# A helical minibinder for a PIN-family toxin

A phenylalanine stands on a helix of this target with its aromatic ring open to a partner, and much of the story below turns on what a binder sets against it. The target is a putative toxin component of a bacterial toxin-antitoxin system, from the PIN family. The binder is a 73-residue helical minibinder. All structures and binding effects described here are computer predictions, not laboratory measurements.

Target sequence: MKVKILQIIIDTNVLISALRSQFGTSFRLLSLIGDSRFQTNLSVALVLEYEDVSKRPALNLQLTHQEIDDVLDFLCQTASLREIFYLWRPTLRDPKDDFVLELAVESNCDYIVTFNTKDFAEAEKFGIKAIKPNELLQIIGEIK

Starting binder sequence: QRLEELQEELKRLKEEVEASEKASFEQFMALMKLRHRVRILRKKDPANEEIKERMEKEISRLIEILMEMKAKQ

This is the structural model for those sequences.
């Protein structure tokens, strides 16, 4: 029996958490990207949000824009890049989350990895569960 | 000769990590990128699978060493 590769989307707040602190579960997840136990998925819209948010001066991430670009390039190189050809009408009430749900449906994702799980509660009707980074690490057996 | 290039890069990064007192973000990125390149090669070319598997495990070990160094800072 083949072990299924979990299809995931990393929400922007998890990426920012990983860039802010190298001690947390978000950074540990970042350090595992490319692992055969899971596959990340990206769209152009999500990559653009990653860039916009990560380069905001107010976040004070203590990374240069070149270092942020290096991370974004790595994320793009390792992810399944999904083109969203349909403007699927979202069911979420917060419009800024709609493109993440659209990507998740298009990718047949198992999980949206986010700290803001309440915003994606409606994803469950599509068979998609929103979970925190530590929960993903538990599911793949990386932590207890 | 692509495998040899990856082996040389791993040797260089290993020596750099072993000489370091502090983890740097640049070291993390270099190791993660190298591991990705090894994984790509494993998918494309079945030759030398045992060597490539050992390389991937060593790179993951070096990443864990850097994480332990960072936790102590």
């Amino acid at each position: 029996m083949k072990v299924k590769i979990l299809q995931i989307i990393i929400d922007t707040n998890v990426l920012i958490s990983a860039l802010r602190s190298q001690f947390g579960t978000s950074f540990r997840l970042l350090s595992l990207i490319g692992d055969s136990r899971f596959q990340t998925n990206l769209s152009v819209a999500l990559v653009l949000e990653y860039e916009d948010v990560s380069k905001r001066p107010a976040l004070n991430l203590q990374l240069t824009h070149q270092e942020i670009d290096d991370v974004l390039d790595f994320l793009c190189q390792t992810a399944s890049l999904r083109e969203i050809f349909y403007l699927w009408r979202p069911t979420l009430r917060d419009p800024k989350d709609d493109f993440v749900l659209e990507l998740a449906v298009e990718s047949n994702c198992d999980y949206i990895v986010t700290f803001n799980t309440k915003d994606f509660a409606e994803a469950e009707k599509f068979g998609i569960k929103a979970i925190k980074p530590n929960e993903l690490l538990q599911i793949i057996g990386e932590i207890k | 000769q692509r495998l040899e290039e990856l082996q040389e890069e791993l040797k260089r990064l290993k020596e750099e990590v072993e000489a370091s007192e502090k983890a740097s973000f640049e070291q993390f990125m270099a190791l993660m990128k190298l591991r990705h390149r090894v994984r790509i090669l494993r998918k494309k070319d079945p030759a030398n699978e045992e060597i490539k598997e050992r390389m991937e495990k060593e790179i993951s070990r070096l990443i864990e060493i850097l994480m332990e160094m960072k936790a102590k800072q």

That phenylalanine is the target's Phe27. In the starting model, two binder residues covered it: Phe28 from helix 2 and Met67 from helix 3. Around it, the binder's Phe25 lay against the target's Leu63 and Val71, while Met29 and Met32 reached Phe74. The rim was more polar. The binder's Lys33 formed a salt bridge with the target's Asp70, and the side chains of Arg35, His36 and Arg39 hydrogen-bonded to the target's backbone. Each design below changed two binder residues in the best version to date, called the parent.

1. The first design carried two helix 2 mutations, lysine 33 to arginine and arginine 35 to methionine. Lys33 had paired with the target's Asp70, and Arg35 had hydrogen-bonded to the backbone of Ser31 and Ile33. Together the changes were predicted to destabilize the complex, so the parent stayed. The model gave no reliable placement for the new side chains. Arginine keeps the positive charge at 33, so a likelier cause is methionine's lack of arginine's hydrogen-bonding groups at 35.

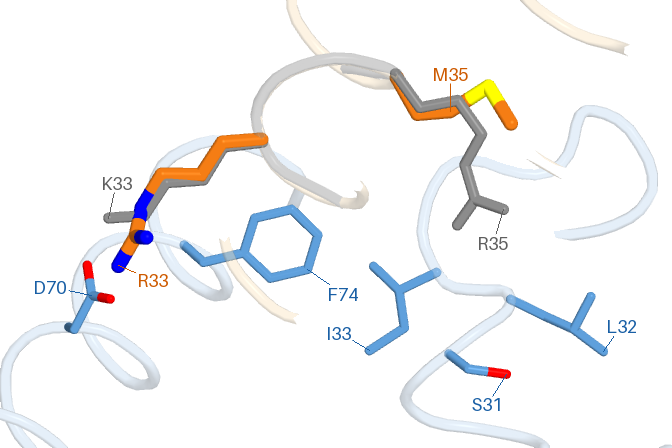
Arginine 35 to methionine and lysine 33 to arginine, laid onto the parent's pose, with old side chains gray, new ones orange, and the target's Ser31, Leu32, Ile33, Asp70 and Phe74 blue. Only one of the repeated predictions is pictured each time, with dashes for its possible hydrogen bonds; some don't hold up in repeat predictions, and the text doesn't count them.

2. Next came phenylalanine 28 to threonine with methionine 32 to phenylalanine, again on helix 2. Phe28 had rested on the target's Phe27, and Met32 on Ser31 and Phe74. This pair was predicted to destabilize the complex strongly, and the parent was kept. The new contacts could not be read with any certainty. Threonine is small and has no aromatic ring, so it probably covered Phe27 poorly, though the bulkier residue at 32 may also have contributed.

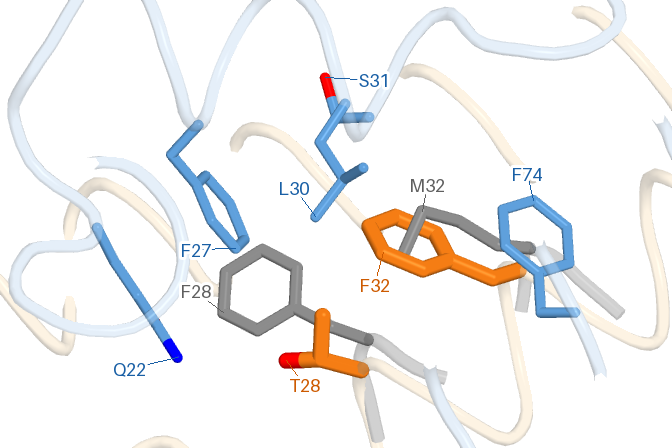
Methionine 32 to phenylalanine and phenylalanine 28 to threonine, near the target's Gln22, Phe27, Leu30, Ser31 and Phe74.

3. Design 3 joined phenylalanine 25 to methionine with arginine 35 to methionine. Phe25, near the start of helix 2, had packed against the target's Leu63 and Val71; Arg35 had bonded to the backbone of Ser31 and Ile33. A strong destabilization of the complex was predicted, leaving the parent in place. No dependable pose emerged. The design gave up an aromatic ring and a polar, charged side chain at once, and either loss could plausibly have hurt.

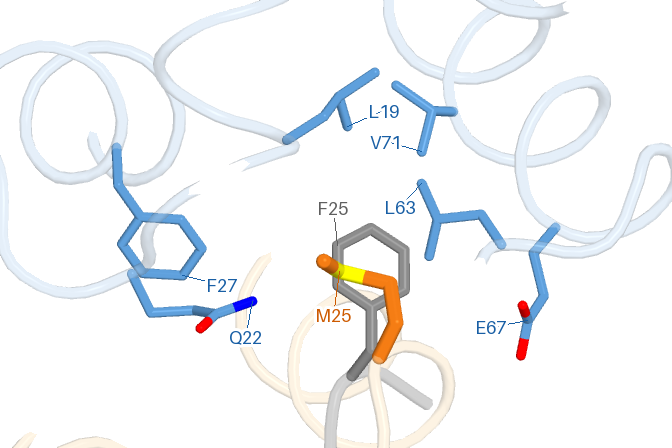
Phenylalanine 25 to methionine, near the target's Leu19, Gln22, Phe27, Leu63, Glu67 and Val71.

4. Here phenylalanine 25 became leucine and arginine 39 became lysine. Phe25 had the same greasy neighbors as before, Leu63 and Val71, while Arg39, further along helix 2, had hydrogen-bonded to the backbone of Ile33 and Gly34 and lain against Gly34. The complex was predicted to be strongly destabilized, and the parent did not change. Its new contacts remained unresolved. Lysine preserves the positive charge at 39, whereas leucine is smaller than phenylalanine and not aromatic, which may have left the target's Leu63 and Val71 less well covered.

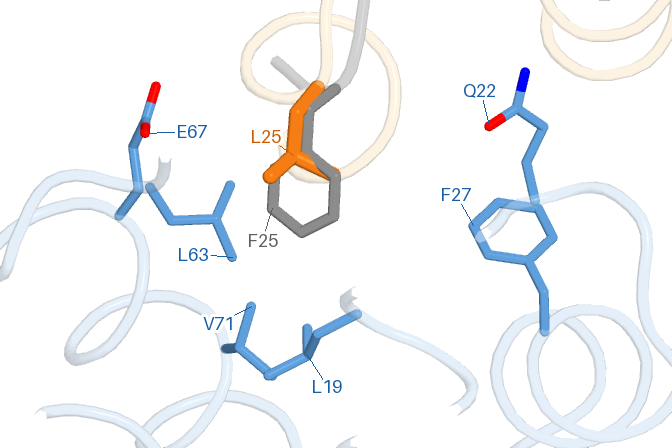
Phenylalanine 25 to leucine, near the target's Leu19, Gln22, Phe27, Leu63, Glu67 and Val71.

5. Both helix 2 phenylalanines changed in this design: phenylalanine 25 to histidine and phenylalanine 28 to methionine. The first had covered the target's Leu63 and Val71, the second Phe27. The prediction was again that the mutations strongly destabilize the complex, so neither was carried forward. The modelled interface was too uncertain to describe. Histidine is aromatic but more polar than phenylalanine, which probably suits the greasy Leu63 and Val71 less well; methionine is greasy but lacks a ring to set against Phe27.

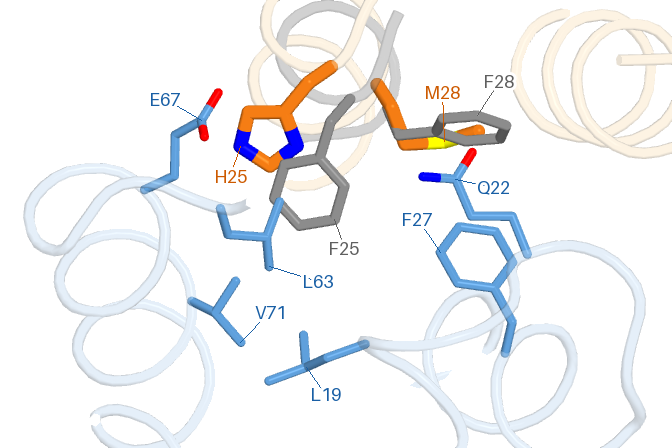
Phenylalanine 25 to histidine and phenylalanine 28 to methionine, laid onto the parent's pose, near the target's Leu19, Gln22, Phe27, Leu63, Glu67 and Val71.

6. Design 6 paired methionine 32 to valine with histidine 36 to glutamate, one turn apart on helix 2. Met32 had touched the target's Ser31 and Phe74. His36 had hydrogen-bonded to the backbone of Gln77 and packed on Gln77 and Thr78. The pair was predicted to destabilize the complex, and the parent held. Where the new side chains would settle was unclear. Valine is shorter than methionine and may reach Phe74 less well, but the change from histidine to an acidic residue could matter just as much.

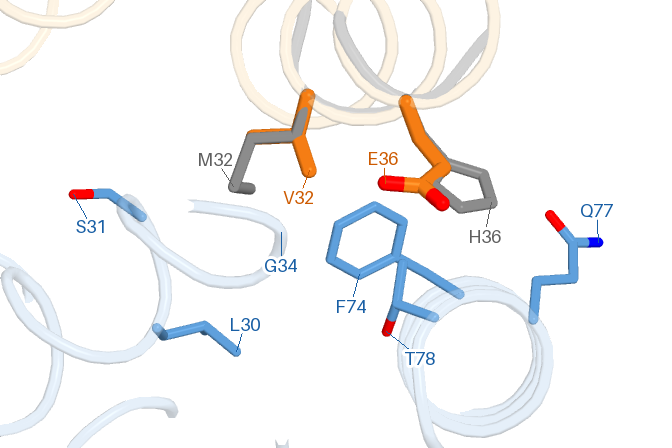
Histidine 36 to glutamate and methionine 32 to valine, laid onto the parent's pose, near the target's Leu30, Ser31, Gly34, Phe74, Gln77 and Thr78.

7. The next mutations were arginine 35 to glutamine and isoleucine 63 to glutamine. Arg35 had bonded to the backbone of the target's Ser31 and Ile33; Ile63, on helix 3, had only grazed Ser31. This design was predicted to destabilize the complex strongly, so the parent remained. Its contacts could not be assigned with confidence. Glutamine can still hydrogen-bond, but it is shorter than arginine and uncharged, a likely handicap at 35. The polar replacement for isoleucine may have added to the trouble.

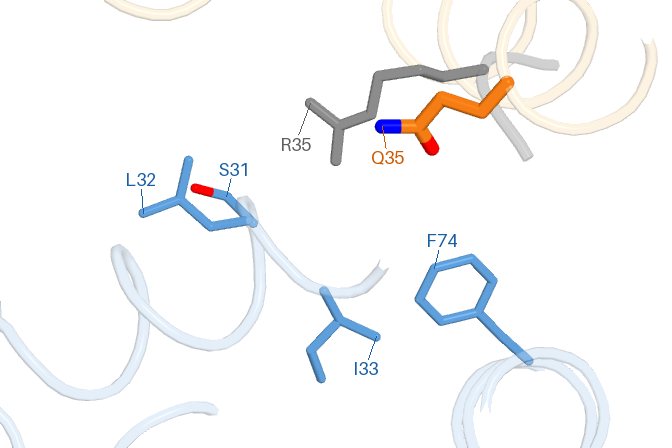
Arginine 35 to glutamine, laid onto the parent's pose, near the target's Ser31, Leu32, Ile33 and Phe74.

8. Two loop positions changed here: lysine 43 to glycine and lysine 70 to alanine. Lys43 follows helix 2 and had no lasting contact with the target. Lys70 follows helix 3 and had leaned on the target's Gln22 and Phe23. Together the mutations were predicted to stabilize the complex strongly, and this design became the new parent. Ala70 made only slight contact with Gln22 and Phe23, so the contacts at these two positions do not explain the gain. Glycine's flexibility may have eased the loop at 43, but the two effects were not separated.

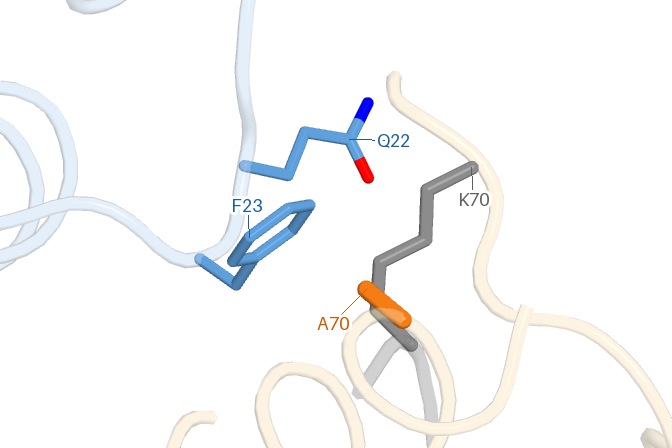
Lysine 70 to alanine, near the target's Gln22 and Phe23.

9. Design 9 combined glutamate 15 to alanine with phenylalanine 25 to leucine. Glu15, on helix 1, had no steady contact with the target. In this parent, Phe25 packed on the target's Leu19, Leu63 and Val71. The change was predicted to destabilize the complex, and the parent was retained. Leu25 still met Leu63 and Val71, but touched Phe27 instead of Leu19. The smaller, non-aromatic side chain probably filled this greasy patch less completely.

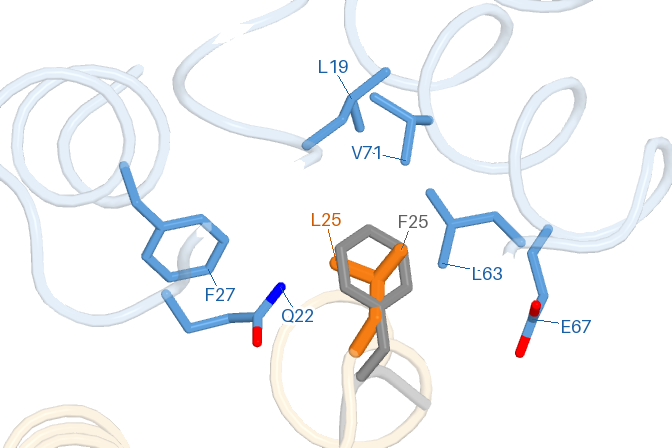
Phenylalanine 25 to leucine, near the target's Leu19, Gln22, Phe27, Leu63, Glu67 and Val71.

10. Phenylalanine 28 to leucine was tried with glutamate 64 to glutamine. Phe28 now covered the target's Gln22 as well as Phe27. Glu64, on helix 3, formed a salt bridge with the target's Arg28, though it also sat near Glu142, which carries the same charge. The design was predicted to be strongly destabilizing for the complex, and the parent was unchanged. Leu28 kept Phe27 but lost Gln22, and Gln64 had no steady partner. Loss of the ring and loss of the charge pair are both plausible causes.

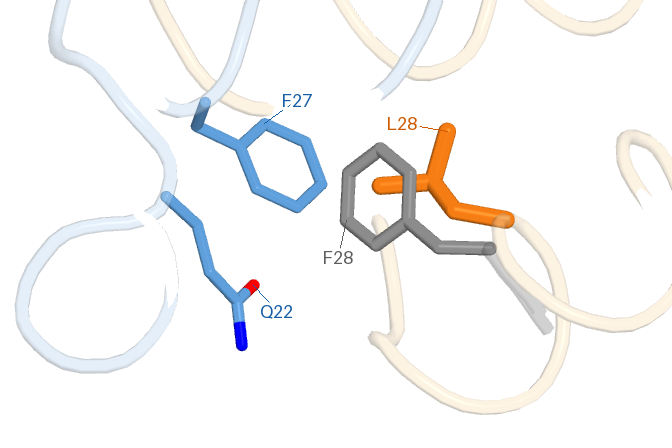
Phenylalanine 28 to leucine, near the target's Gln22 and Phe27.

11. In this design arginine 39 became lysine and alanine 70 became proline. Arg39 had hydrogen-bonded to the backbone of the target's Gly34 and packed on that residue, while Ala70 had lightly touched Gln22 and Phe23. The complex was predicted to be stabilized, and both mutations entered the new parent. Lys39 kept the hydrogen bond but not the packing, and Pro70 touched the target as lightly as alanine had. Elsewhere, Met29 gained contact with Asp70, and the backbone of Met69 a hydrogen bond to Gln22. Proline's rigidity may have helped to settle the chain end, but the credit cannot be divided.

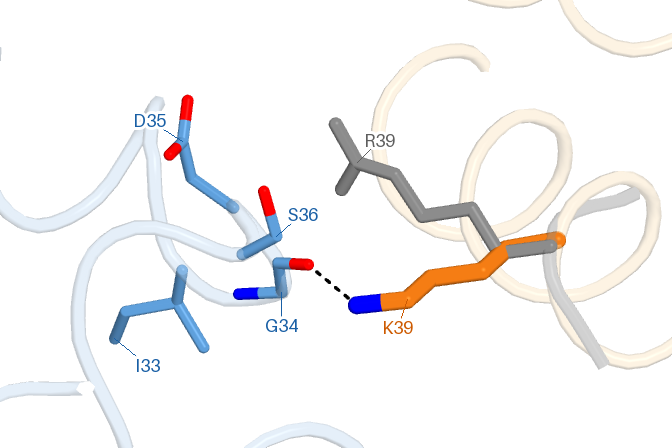
Arginine 39 to lysine, near the target's Ile33, Gly34, Asp35 and Ser36.

12. Two neighbors on helix 2 changed next, phenylalanine 28 to asparagine and methionine 29 to arginine. Phe28 had lain against the target's Gln22 and Phe27, and Met29 against Asp70, Val71 and Phe74. Strong destabilization of the complex was predicted, so the parent stood. The model was not sure enough to show new contacts. Arginine might have been drawn to Asp70, but both replacements are polar, and they probably suited the greasy Phe27, Val71 and Phe74 poorly.

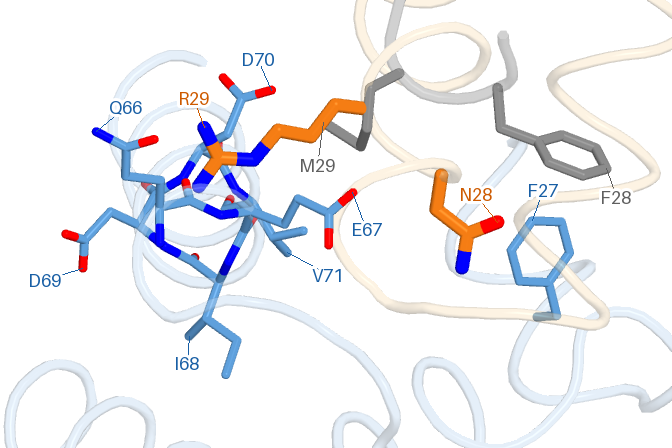
Methionine 29 to arginine and phenylalanine 28 to asparagine, laid onto the parent's pose, near the target's Phe27, Gln66, Glu67, Ile68, Asp69, Asp70 and Val71.

13. Design 13 held methionine 32 to glycine and methionine 67 to phenylalanine. Met32 had packed on the target's Ser31 and Phe74, and Met67, on helix 3, on Phe27. The mutations were predicted to destabilize the complex strongly, and the parent carried on. Their contacts could not be trusted. Glycine has no side chain to offer Phe74, a probable loss, while the effect of a stiffer aromatic residue at 67 cannot be judged separately.

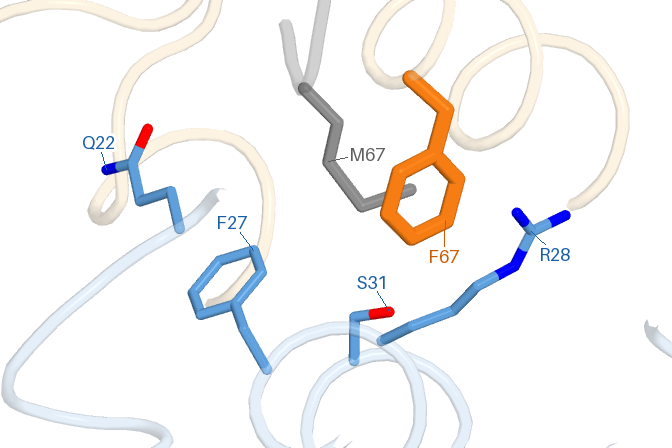
Methionine 67 to phenylalanine, near the target's Gln22, Phe27, Arg28 and Ser31.

14. Methionine 67 to isoleucine and methionine 69 to valine came together near the end of helix 3 and in the loop after it. Met67 had covered the target's Phe27, and the backbone of Met69 had hydrogen-bonded to Gln22. The pair was predicted to destabilize the complex; the parent was kept. Ile67 still covered Phe27, and its backbone now bonded to Gln22, while Val69 merely brushed that residue. Phe25 lost Leu19, and Phe28 exchanged Gln22 for Ser31. These shifts largely offset one another, so the contacts give no clear reason.

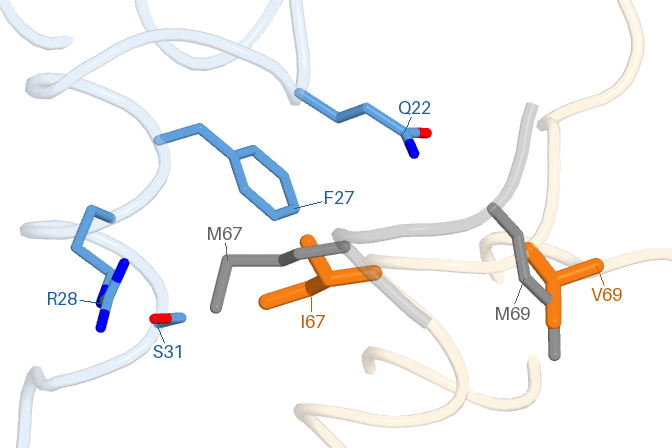
Methionine 67 to isoleucine and methionine 69 to valine, near the target's Gln22, Phe27, Arg28 and Ser31.

15. This design brought phenylalanine 25 to valine and alanine 71 to leucine. Phe25 had packed on the target's Leu19, Leu63, Glu67 and Val71; Ala71, in the final loop, had made light contact with Gln22 and Phe23. The complex was predicted to be strongly destabilized, and the parent stayed. Val25 held only Leu63 and Glu67. Leu71 packed on Gln22, but Phe28 lost its own contact there. Valine is much smaller than phenylalanine, which probably explains the thinner cover around 25.

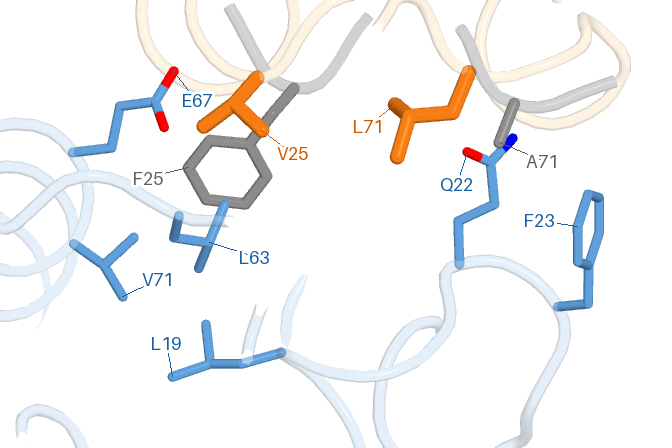
Phenylalanine 25 to valine and alanine 71 to leucine, near the target's Leu19, Gln22, Phe23, Leu63, Glu67 and Val71.

16. Lysine 39 went back to arginine, alongside glutamate 50 to alanine. Lys39 had hydrogen-bonded to the backbone of the target's Gly34, and Glu50, on helix 3, had no steady contact. The two mutations were predicted to stabilize the complex, and the design replaced its parent. Arg39 kept the hydrogen bond and packed on Gly34 again, while Ala71 gained contact with Phe23. Arginine's larger side chain may account for the regained packing, but the part played by alanine 50 is unknown.

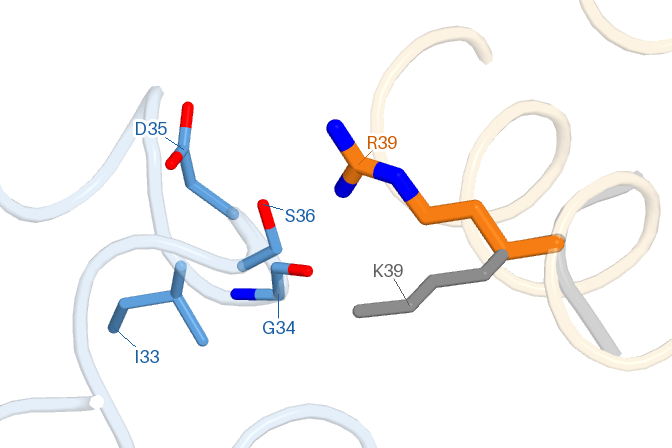
Lysine 39 to arginine, near the target's Ile33, Gly34, Asp35 and Ser36.

Design 16 was the overall best, predicted to form a far more stable complex than the starting design. It differs from the start by glycine 43, alanine 50 and proline 70; position 39 ended as the arginine it began with.

Final binder sequence: QRLEELQEELKRLKEEVEASEKASFEQFMALMKLRHRVRILRGKDPANEAIKERMEKEISRLIEILMEMPAKQ

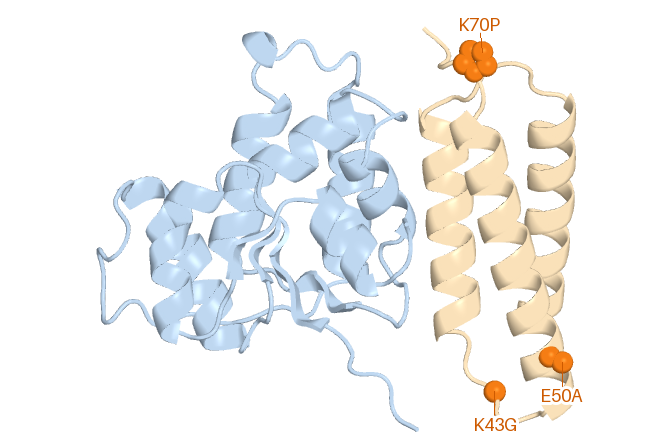
The whole final complex, with the target pale blue, the binder pale orange, and the side chains that differ from the start shown as orange spheres.

What does this target want from a binder? Above all, the predictions favor large aromatic side chains at binder positions 25 and 28. Phe25 covers the target's Leu19, Leu63 and Val71, and Phe28 covers Phe27 and Gln22. Every replacement tried at either position, whether smaller, more polar or simply not aromatic, belonged to a design predicted to be worse. Each came with a second mutation, so the size of its own effect remains uncertain.

Next to them, the predictions favor long, greasy side chains: methionine at 29 and 32 toward Phe74, and at 67 over Phe27. Valine, glycine and phenylalanine at 32 all appeared in losing pairs, as did phenylalanine and isoleucine at 67, and arginine at 29.

Around this greasy center, charge and hydrogen bonding matter. Arginine is favored at 35, where neither methionine nor glutamine did well in combination. Lysine 33 suits the acidic Asp70, and glutamate 64 suits Arg28 despite the nearby Glu142, though each was tested only once and never alone. The same caution applies to histidine 36 beside Thr78. At 39, lysine and arginine each appeared in improved designs, so a positive side chain that reaches Gly34 seems to be enough.

Finally, the improvements came with changes at the edge of the interface or outside it: glycine at 43, alanine at 50, and a small or rigid residue in place of lysine at 70. The predictions therefore favor leaving the central contacts alone and adjusting the loops and outer positions. They advise against shrinking the phenylalanines, placing polar groups against Phe27, Val71 or Phe74, or giving up arginine 35.